# Substitutions in a minibinder against a Micrococcales flavodoxin domain-containing protein

Target sequence: MALPDADRAQGASAADGGGQPVTVLFGTESGGAELVADDLRTYLAGRADVEVRDLAETEPDQLDPARLHLIVCSTYGDGEAPTAARPFLASISRARPDLSELRYAVFGMGDQSYARTYSRGSELVDEALAACGARRIGEYGRHDAGGPMDAVESAHDWVDGVLAETEALLAGPRAQA

Starting binder sequence: QPPPKPPGGQGEQIPDKYDLDWLKREIKRVEALIKRVSGKRRKRAEDYLKWLREMYDYEKRRQ

Predicted structure:
């Protein structure tokens, strides 16, 4: 006559269960990238355990390699990072953390009418993470504000591809023919 | 005359071409965001929402 341990463990705090642990980091000048990032939390509900953070409030030691990081970042002026993202870029350049176990994806917001500086803000973040050893997953998302697609719709298409590639990596090579 | 555009970054710049359906969708997105944020993020969202509503009224009167 023994009681099952599972019934007794119900009172202990358990992890919430959720899908893929995901952090969305946004770099915005006027709120557009934040809006996309916030929509992604809703879009991914039930598929991922999502948190959303401003790059302006993010230090490099807060980049948790157990979470997939989705970078949603606009371009400021003629090819610069958004003002809010610059302290992060300076901090990561100074700290030079080892991010070799960090996986990330990038959704850059730009306007092709600026041609030579299109999507450059997100590229600066991508380059900074890669310089520290981080691995980019999936296609580089590039939203064109001058094009026909809504930024949110474009981000949904992009993130679906990122999650599919992430799932493929976790399944490993034995799933291939 | 249309309300003046708030400043924005490349890719976050308010497009020169938009329609009432886009404005309605964006307004709903910003209203949802405001419920989840505070401080500077909330003020930024509230300023954008104000512009979106003024622009919606302007575009609606033109049609």
């Amino acid at each position: 006559m023994a009681l099952p341990d599972a019934d007794r463990a119900q009172g202990a705090s358990a992890a919430d269960g959720g899908g893929q642990p995901v952090t969305v980091l946004f770099g915005t000048e006027s709120g557009g990238a934040e809006l996309v990032a916030d929509d992604l939390r809703t879009y991914l509900a039930g598929r991922a355990d999502v948190e959303v953070r401003d790059l302006a409030e993010t230090e490099p030691d807060q980049l948790d390699p157990a979470r997939l990081h989705l970078i949603v970042c606009s371009t400021y002026g003629d090819g610069e990072a958004p003002t809010a993202a610059r302290p992060f870029l300076a901090s990561i350049s100074r700290a030079r953390p080892d991010l070799s176990e960090l996986r990330y994806a990038v959704f850059g917001m730009g306007d092709q009418s600026y041609a030579r500086t299109y999507s450059r803000g997100s590229e600066l973040v991508d380059e900074a993470l890669a310089a520290c050893g981080a691995r980019r997953i999936g296609e580089y998302g590039r939203h064109d504000a001058g094009g026909p697609m809504d930024a949110v719709e474009s981000a949904h298409d992009w993130v679906d591809g990122v999650l599919a590639e992430t799932e493929a990596l976790l399944a490993g090579p034995r799933a291939q023919a | 005359q249309p309300p003046p555009k708030p400043p924005g970054g490349q890719g976050e710049q308010i497009p020169d071409k938009y329609d009432l359906d886009w404005l309605k969708r964006e307004i709903k997105r910003v209203e949802a965001l405001i419920k989840r944020v505070s401080g500077k993020r909330r003020k930024r969202a509230e300023d954008y929402l104000k512009w979106l509503r003024e622009m919606y009224d302007y575009e609606k009167r033109r049609q």

Every structure and binding outcome below came from prediction, and none was measured.

## The helices and the loop preceding them

Design 1. Once R36I was in the sequence, predicted affinity was lower than for the starting binder. Arg36, on the binder's first helix, had formed a salt bridge with target Asp38, despite lying against the like-charged target Arg41. The variant could not be placed reliably, plausibly because isoleucine cannot supply that charge pair.

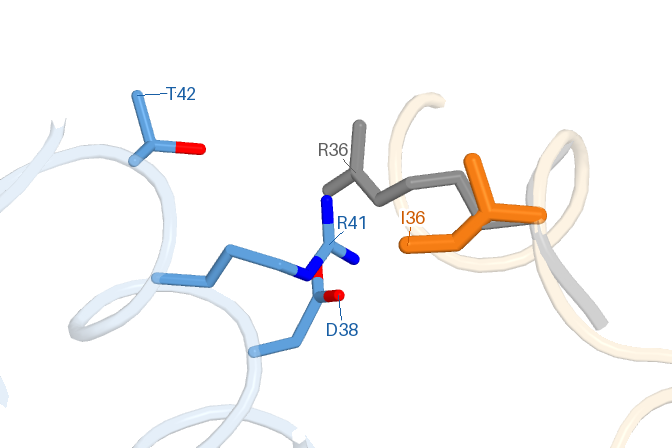
R36I overlaid on the earlier pose, with the old side chain gray, the new one orange, and target Asp38, Arg41 and Thr42 blue. The close-ups each come from a single predicted structure, whose polar contacts are dashed; the description keeps to bonds found in a majority of the models.

Design 2. R29D on the target: a probable wash. On the first helix, binder Arg29 had touched target Leu35 and Val152 and paired with Asp150. Aspartate kept only the Leu35 contact. The binder shifted, and its Gln13 took over a backbone hydrogen bond to target Thr75 from its Gln10, perhaps offsetting the loss. The starting binder remained the best design so far.

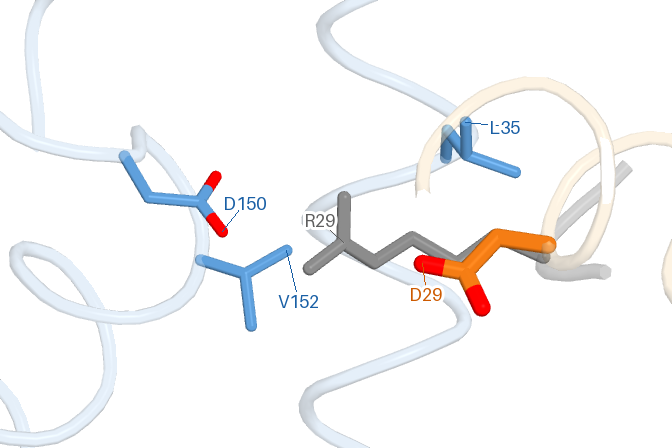
R29D beside target Leu35, Asp150 and Val152.

Design 3. Predicted effect on affinity, I14V: beneficial. Ile14 in the binder's loop had no stable contact, and valine only grazed target Asp111. The gains lay elsewhere: binder Glu12 hydrogen-bonded to target Ser30, and binder Trp22 to target Asp150, against which it also packed. The smaller side chain may have let the binder settle differently. I14V was carried forward.

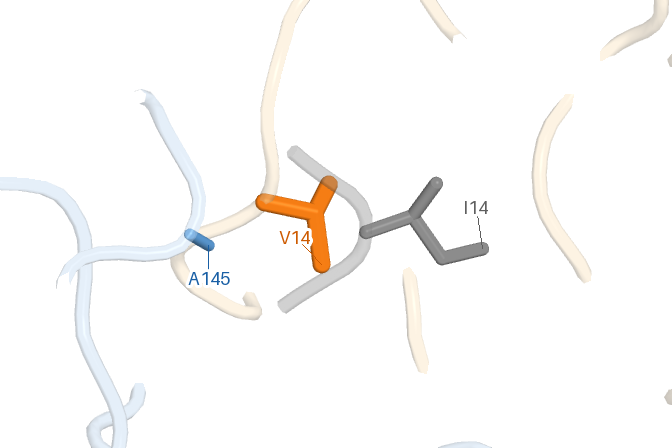
I14V near target Ala145, with the old binder overlaid on the new pose.

Design 4. Note: R41E was expected to weaken the complex greatly relative to the new best design so far. Binder Arg41, on the second helix, had rested on target Phe26 and formed a salt bridge with target Glu34. No dependable binding mode emerged with glutamate, which would presumably turn that attraction into repulsion. It was not kept.

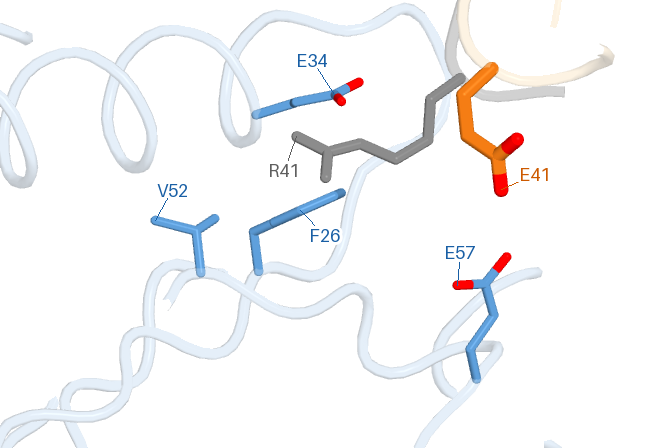
R41E overlaid on the earlier pose, with target Phe26, Glu34, Val52 and Glu57.

Design 5. Once V14L, V30Y and R41W were in the sequence, predicted affinity was far lower, and the set was dropped. Binder Val14 had brushed target Asp111, and binder Val30 had packed against target Leu35. Both grew bulkier, while tryptophan removed the charge facing target Glu34. That loss echoed R41E, but the variant's placement was uncertain and no substitution was isolated.

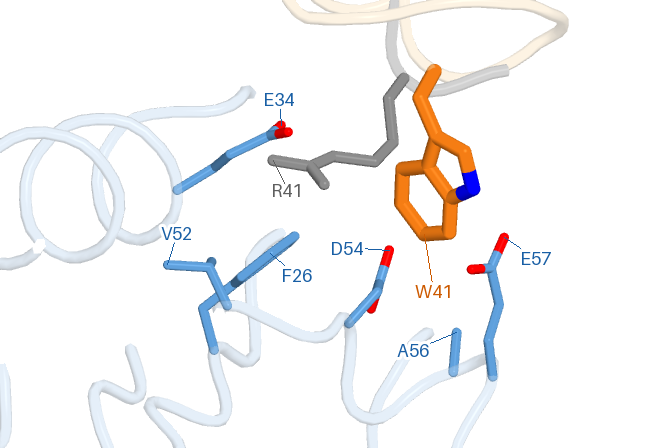
R41W overlaid on the earlier pose, with target Phe26, Glu34 and Asp54 among the residues drawn.

Design 6. Q10P on the target: a probable improvement. Binder Gln10 had lost its original contacts by this stage, and proline made no lasting ones either, but binder Glu12 gained packing against target Tyr76. Proline restricts the backbone and may have steadied this glycine-rich loop. Q10P joined I14V in the best design so far.

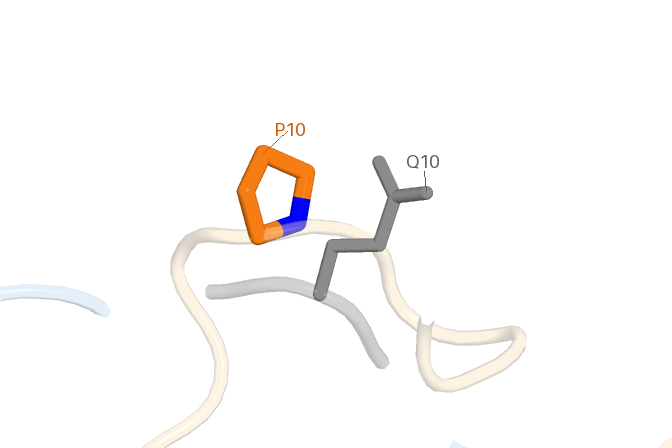
Q10P, with no target residue near enough to be drawn.

## Polar contacts across the loop and helices

Design 7. Predicted effect on affinity, E12M with D16I and R41L: strongly detrimental. Binder Glu12 had hydrogen-bonded to target Ser30 and lain against Glu29 and Tyr76, whereas binder Asp16 only skimmed target Asp111. Methionine is a poor hydrogen-bond partner, and leucine cannot form a salt bridge with target Glu34. Either could explain why no convincing complex was found, and none of the three was kept.

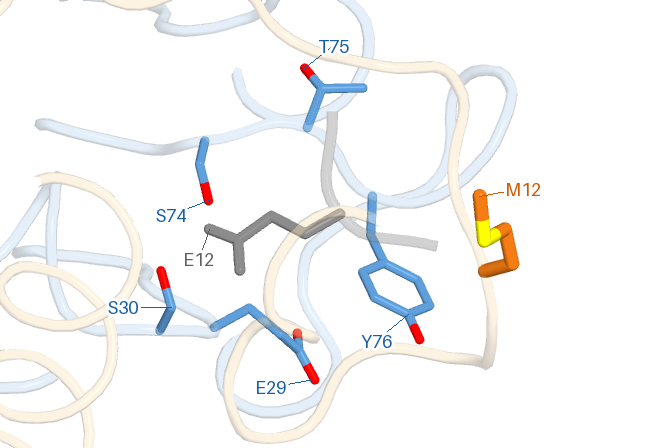
E12M overlaid on the earlier pose, near target Glu29, Ser30 and Tyr76.

Design 8. Note: E12K, R29K and R36Y together were expected to weaken the complex severely. They reversed the charge beside target Ser30, shortened the basic side chain paired with target Asp150, and removed the partner of target Asp38. With no trustworthy pose, their shares of the loss could not be separated. All were discarded.

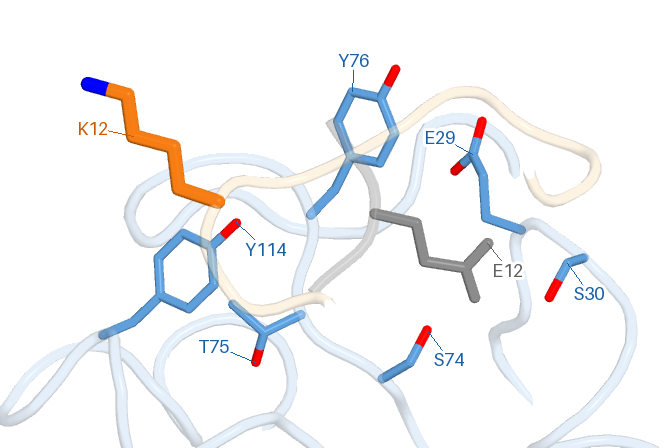
E12K overlaid on the earlier pose, near target Glu29, Ser30, Tyr76 and Tyr114.

Design 9. With E12D, W22T and E26K in the sequence, computed affinity was far lower. Binder Asp12 still hydrogen-bonded to target Ser30 and added bonds to Ser74 and the Glu29 backbone, but no longer reached Tyr76. On the first helix, Thr22 scarcely met target Asp150, and Lys26 loosened the contact with target Leu35, which binder Tyr48 also left. Lost packing may have outweighed the new hydrogen bonds. The set was dropped.

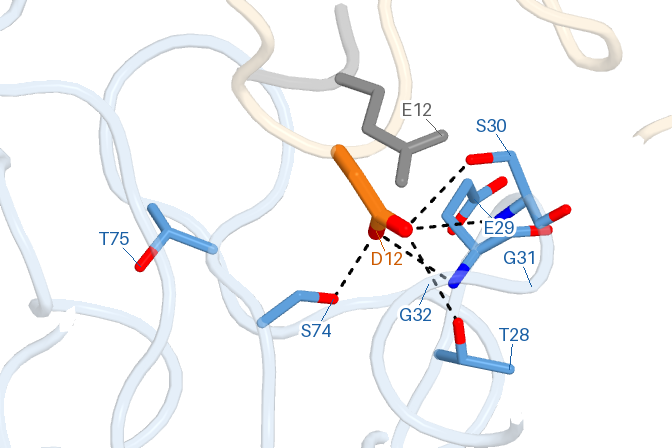
E12D beside target residues including Glu29, Ser30 and Ser74.

Design 10. G11A, E26D and R44E on the target: a probable large impairment. Binder Gly11 had shared a backbone hydrogen bond with target Gly77, and binder Glu26 had touched target Leu35. Arg44, on the binder's second helix, had lain along target Thr28, Ser30 and Gly31 while bridging to Glu34 and Asp54. Glutamate facing those two acids was the likeliest cause, although it was not isolated and the pose was unresolved. Nothing was carried forward.

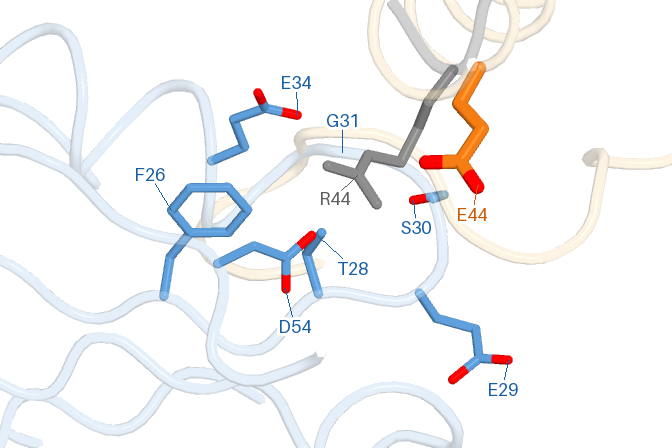
R44E overlaid on the earlier pose, near target Thr28, Ser30, Glu34 and Asp54.

Design 11. Predicted effect on affinity, Q13E with E26Q and Y48W: detrimental. Binder Gln13 had packed against target Thr75 and Tyr114 and hydrogen-bonded to the backbone of Gly77, Asp111 and Thr117. Glutamate, which lacks the amide's hydrogen-bond donor, lost this network. Binder Gln26 and Trp48 traded their predecessors' packing for hydrogen bonds to target Asp150 and the Ser30 backbone, respectively. The binder shifted, its new contacts apparently failed to compensate, and the set was rejected.

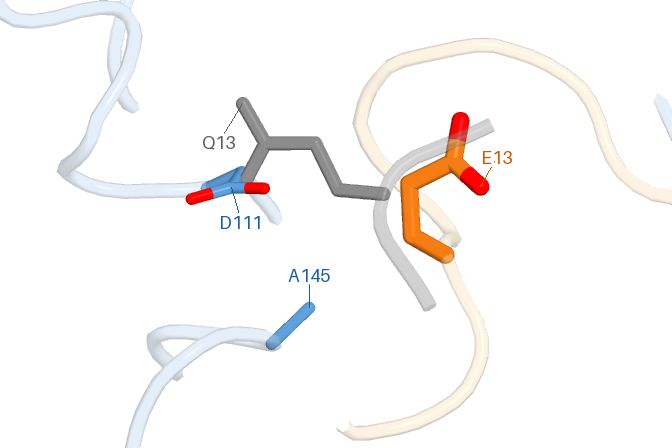
Q13E near target Asp111 and Ala145, with the old binder overlaid on the new pose.

Design 12. Note: W22I, E26D and R53K together were expected to strengthen the complex. Binder Ile22 still packed against target Asp150, without tryptophan's hydrogen bond. Binder Asp26 stayed on target Leu35 but sat near the like-charged Asp150, and position 53 on the second helix had no stable contact before or after. Binder Leu33 and Tyr48 both lost contact with target Leu35. The contacts did not explain the gain. All three substitutions entered the best design so far.

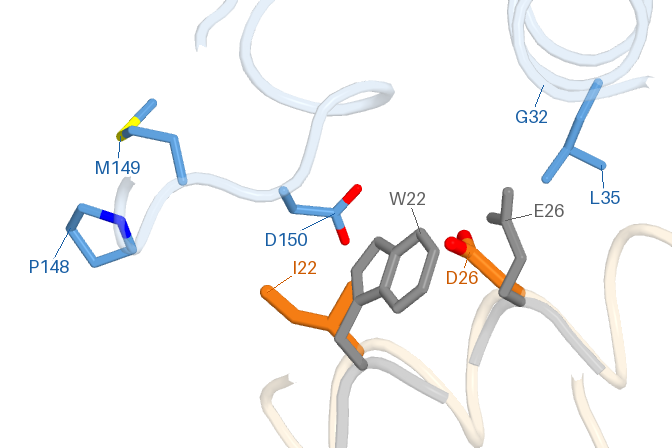
W22I and E26D with target Gly32, Leu35, Pro148, Met149 and Asp150.

## Around target Ser30 and Tyr76

Design 13. Once V14F was in the sequence, modelled affinity was lower, so valine stayed. Like valine, phenylalanine made only glancing contact with target Asp111 and Tyr114, and it also brushed Ser30. Binder Pro10 replaced Pro7 against target Ser30, and binder Gly8 lost its backbone hydrogen bond to target Tyr76. The ring may have disturbed the loop more than new contacts between binder Glu12 and target Glu29 could repay.

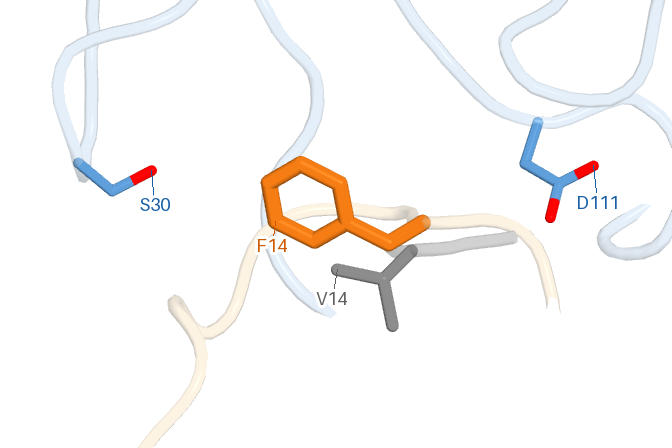
V14F with target Ser30 and Asp111.

Design 14. R44K on the target: a probable impairment. Lysine remained against target Ser30 and Gly31 and hydrogen-bonded to the Thr28 backbone, but the salt bridges to target Glu34 and Asp54 were gone. Positive charge alone seemed insufficient, since arginine's longer, forked side chain can more readily span two carboxylates. Binder Arg44 was retained.

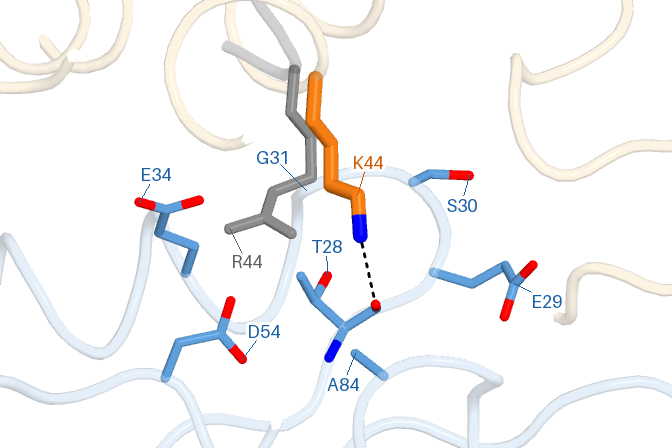
R44K beside target residues including Thr28, Ser30, Glu34 and Asp54.

Design 15. Predicted effect on affinity, V14E: detrimental. Glutamate merely skirted target Asp111 and Tyr114, as valine had. As with V14F, binder Pro7 left target Ser30 and binder Gly8 lost its bond to target Tyr76. Binder Glu12 also moved its hydrogen bond from target Ser30 to Thr28. Position 14 thus appeared to act through loop shape, and valine again stayed.

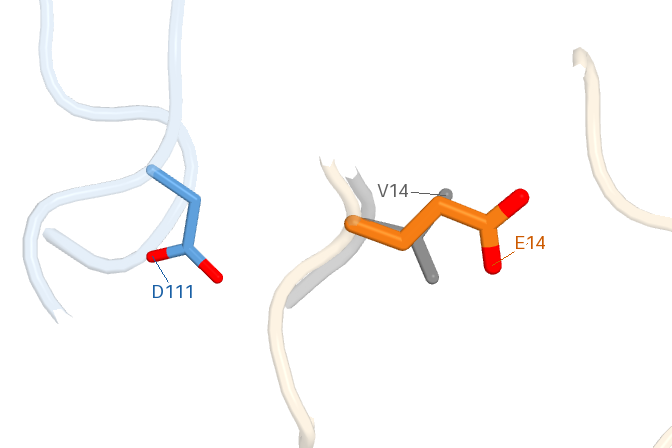
V14E with target Asp111.

Design 16. Note: G9Y was expected to weaken the complex substantially. Binder Gly9 had lightly touched target Tyr76, while tyrosine found no consistent partner. Binder Pro7 and Gly8 again lost their holds on target Ser30 and Tyr76, although binder Glu12 gained bonds to the target backbone. The loop may need glycine's small size or unusual backbone angles here. The substitution was dropped.

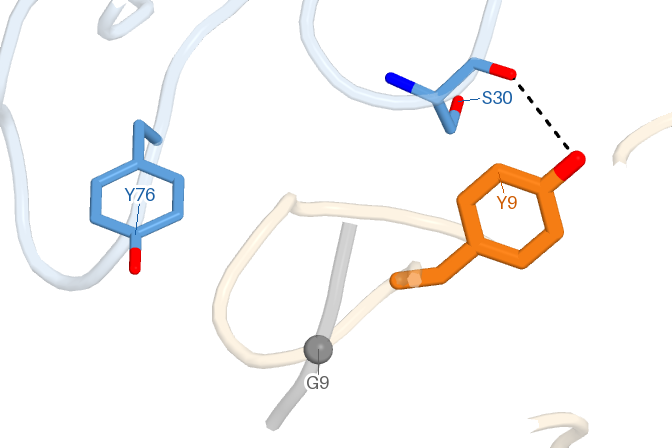
G9Y with target Ser30 and Tyr76.

## The helix face at target Leu35

Design 17. With L33N in the sequence, predicted affinity was far lower. Leu33, on the binder's first helix, had packed against target Glu34 and Asp38. The variant had no well-defined position on the target, suggesting that short, polar asparagine could not replace leucine's nonpolar contact between the helices. Leucine was retained.

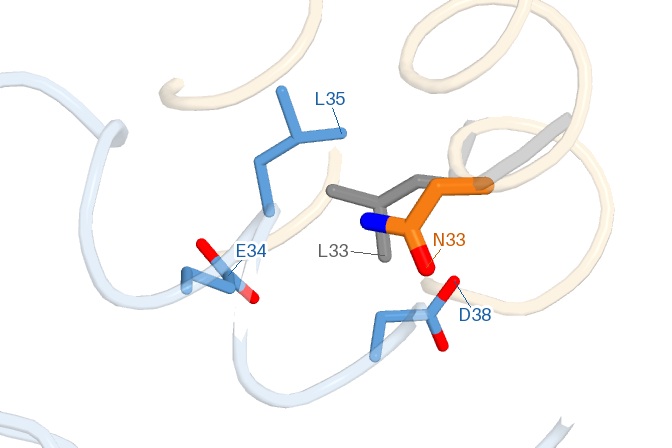
L33N overlaid on the earlier pose, with target Glu34, Leu35 and Asp38.

Design 18. P3R, D19N and V30A on the target: a probable improvement. Binder loop positions 3 and 19 had no persistent target contact before or after. Binder Ala30 touched target Leu35 more lightly than valine had, and binder Leu33 regained its packing there. Alanine may have made room, or the added net positive charge may have suited this acidic target, but neither effect was isolated. All three were kept.

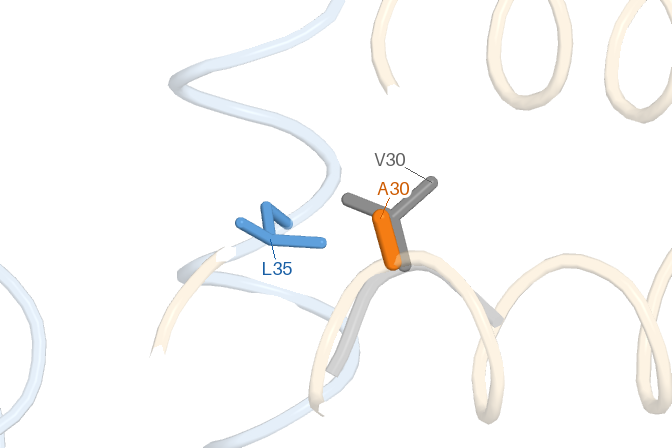
V30A with target Leu35.

## What the target wants from a binder

Design 18 was the best overall, with a confidently modelled interface and far better predicted binding than the start. It carried P3R, Q10P, I14V, D19N, W22I, E26D, V30A and R53K.

Final binder sequence: QPRPKPPGGPGEQVPDKYNLDILKRDIKRAEALIKRVSGKRRKRAEDYLKWLKEMYDYEKRRQ

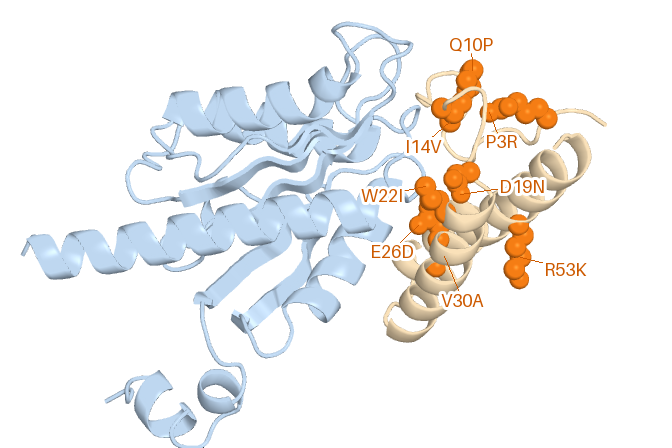
The whole final complex, with the target pale blue, the binder pale orange, and side chains that differ from the start as orange spheres.

The predictions favored binder arginines facing the target's acids: Arg36 at Asp38, Arg41 at Glu34, and Arg44 between Glu34 and Asp54. Binder Arg25 and Arg29 paired with target Asp150, though Arg29 appeared replaceable in the starting binder. Alongside these charges, the models favored nonpolar Leu33 against the target helix around Leu35.

In the binder's loop, they favored Gly9, Pro10 and a small valine at position 14, apparently for shape. That loop presented Pro7 to target Ser30, the Gly8 and Gly11 backbones to target Tyr76, the Glu12 carboxylate to target Ser30, and the Gln13 amide to the target backbone. Positions 11 to 13 were changed only in combinations, so their needs were less certain.

The predictions argued against removing arginine at binder positions 36, 41 or 44, even for lysine at 44. They also disfavored a short polar residue at 33, a bulky one at 9, and a large or acidic one at 14.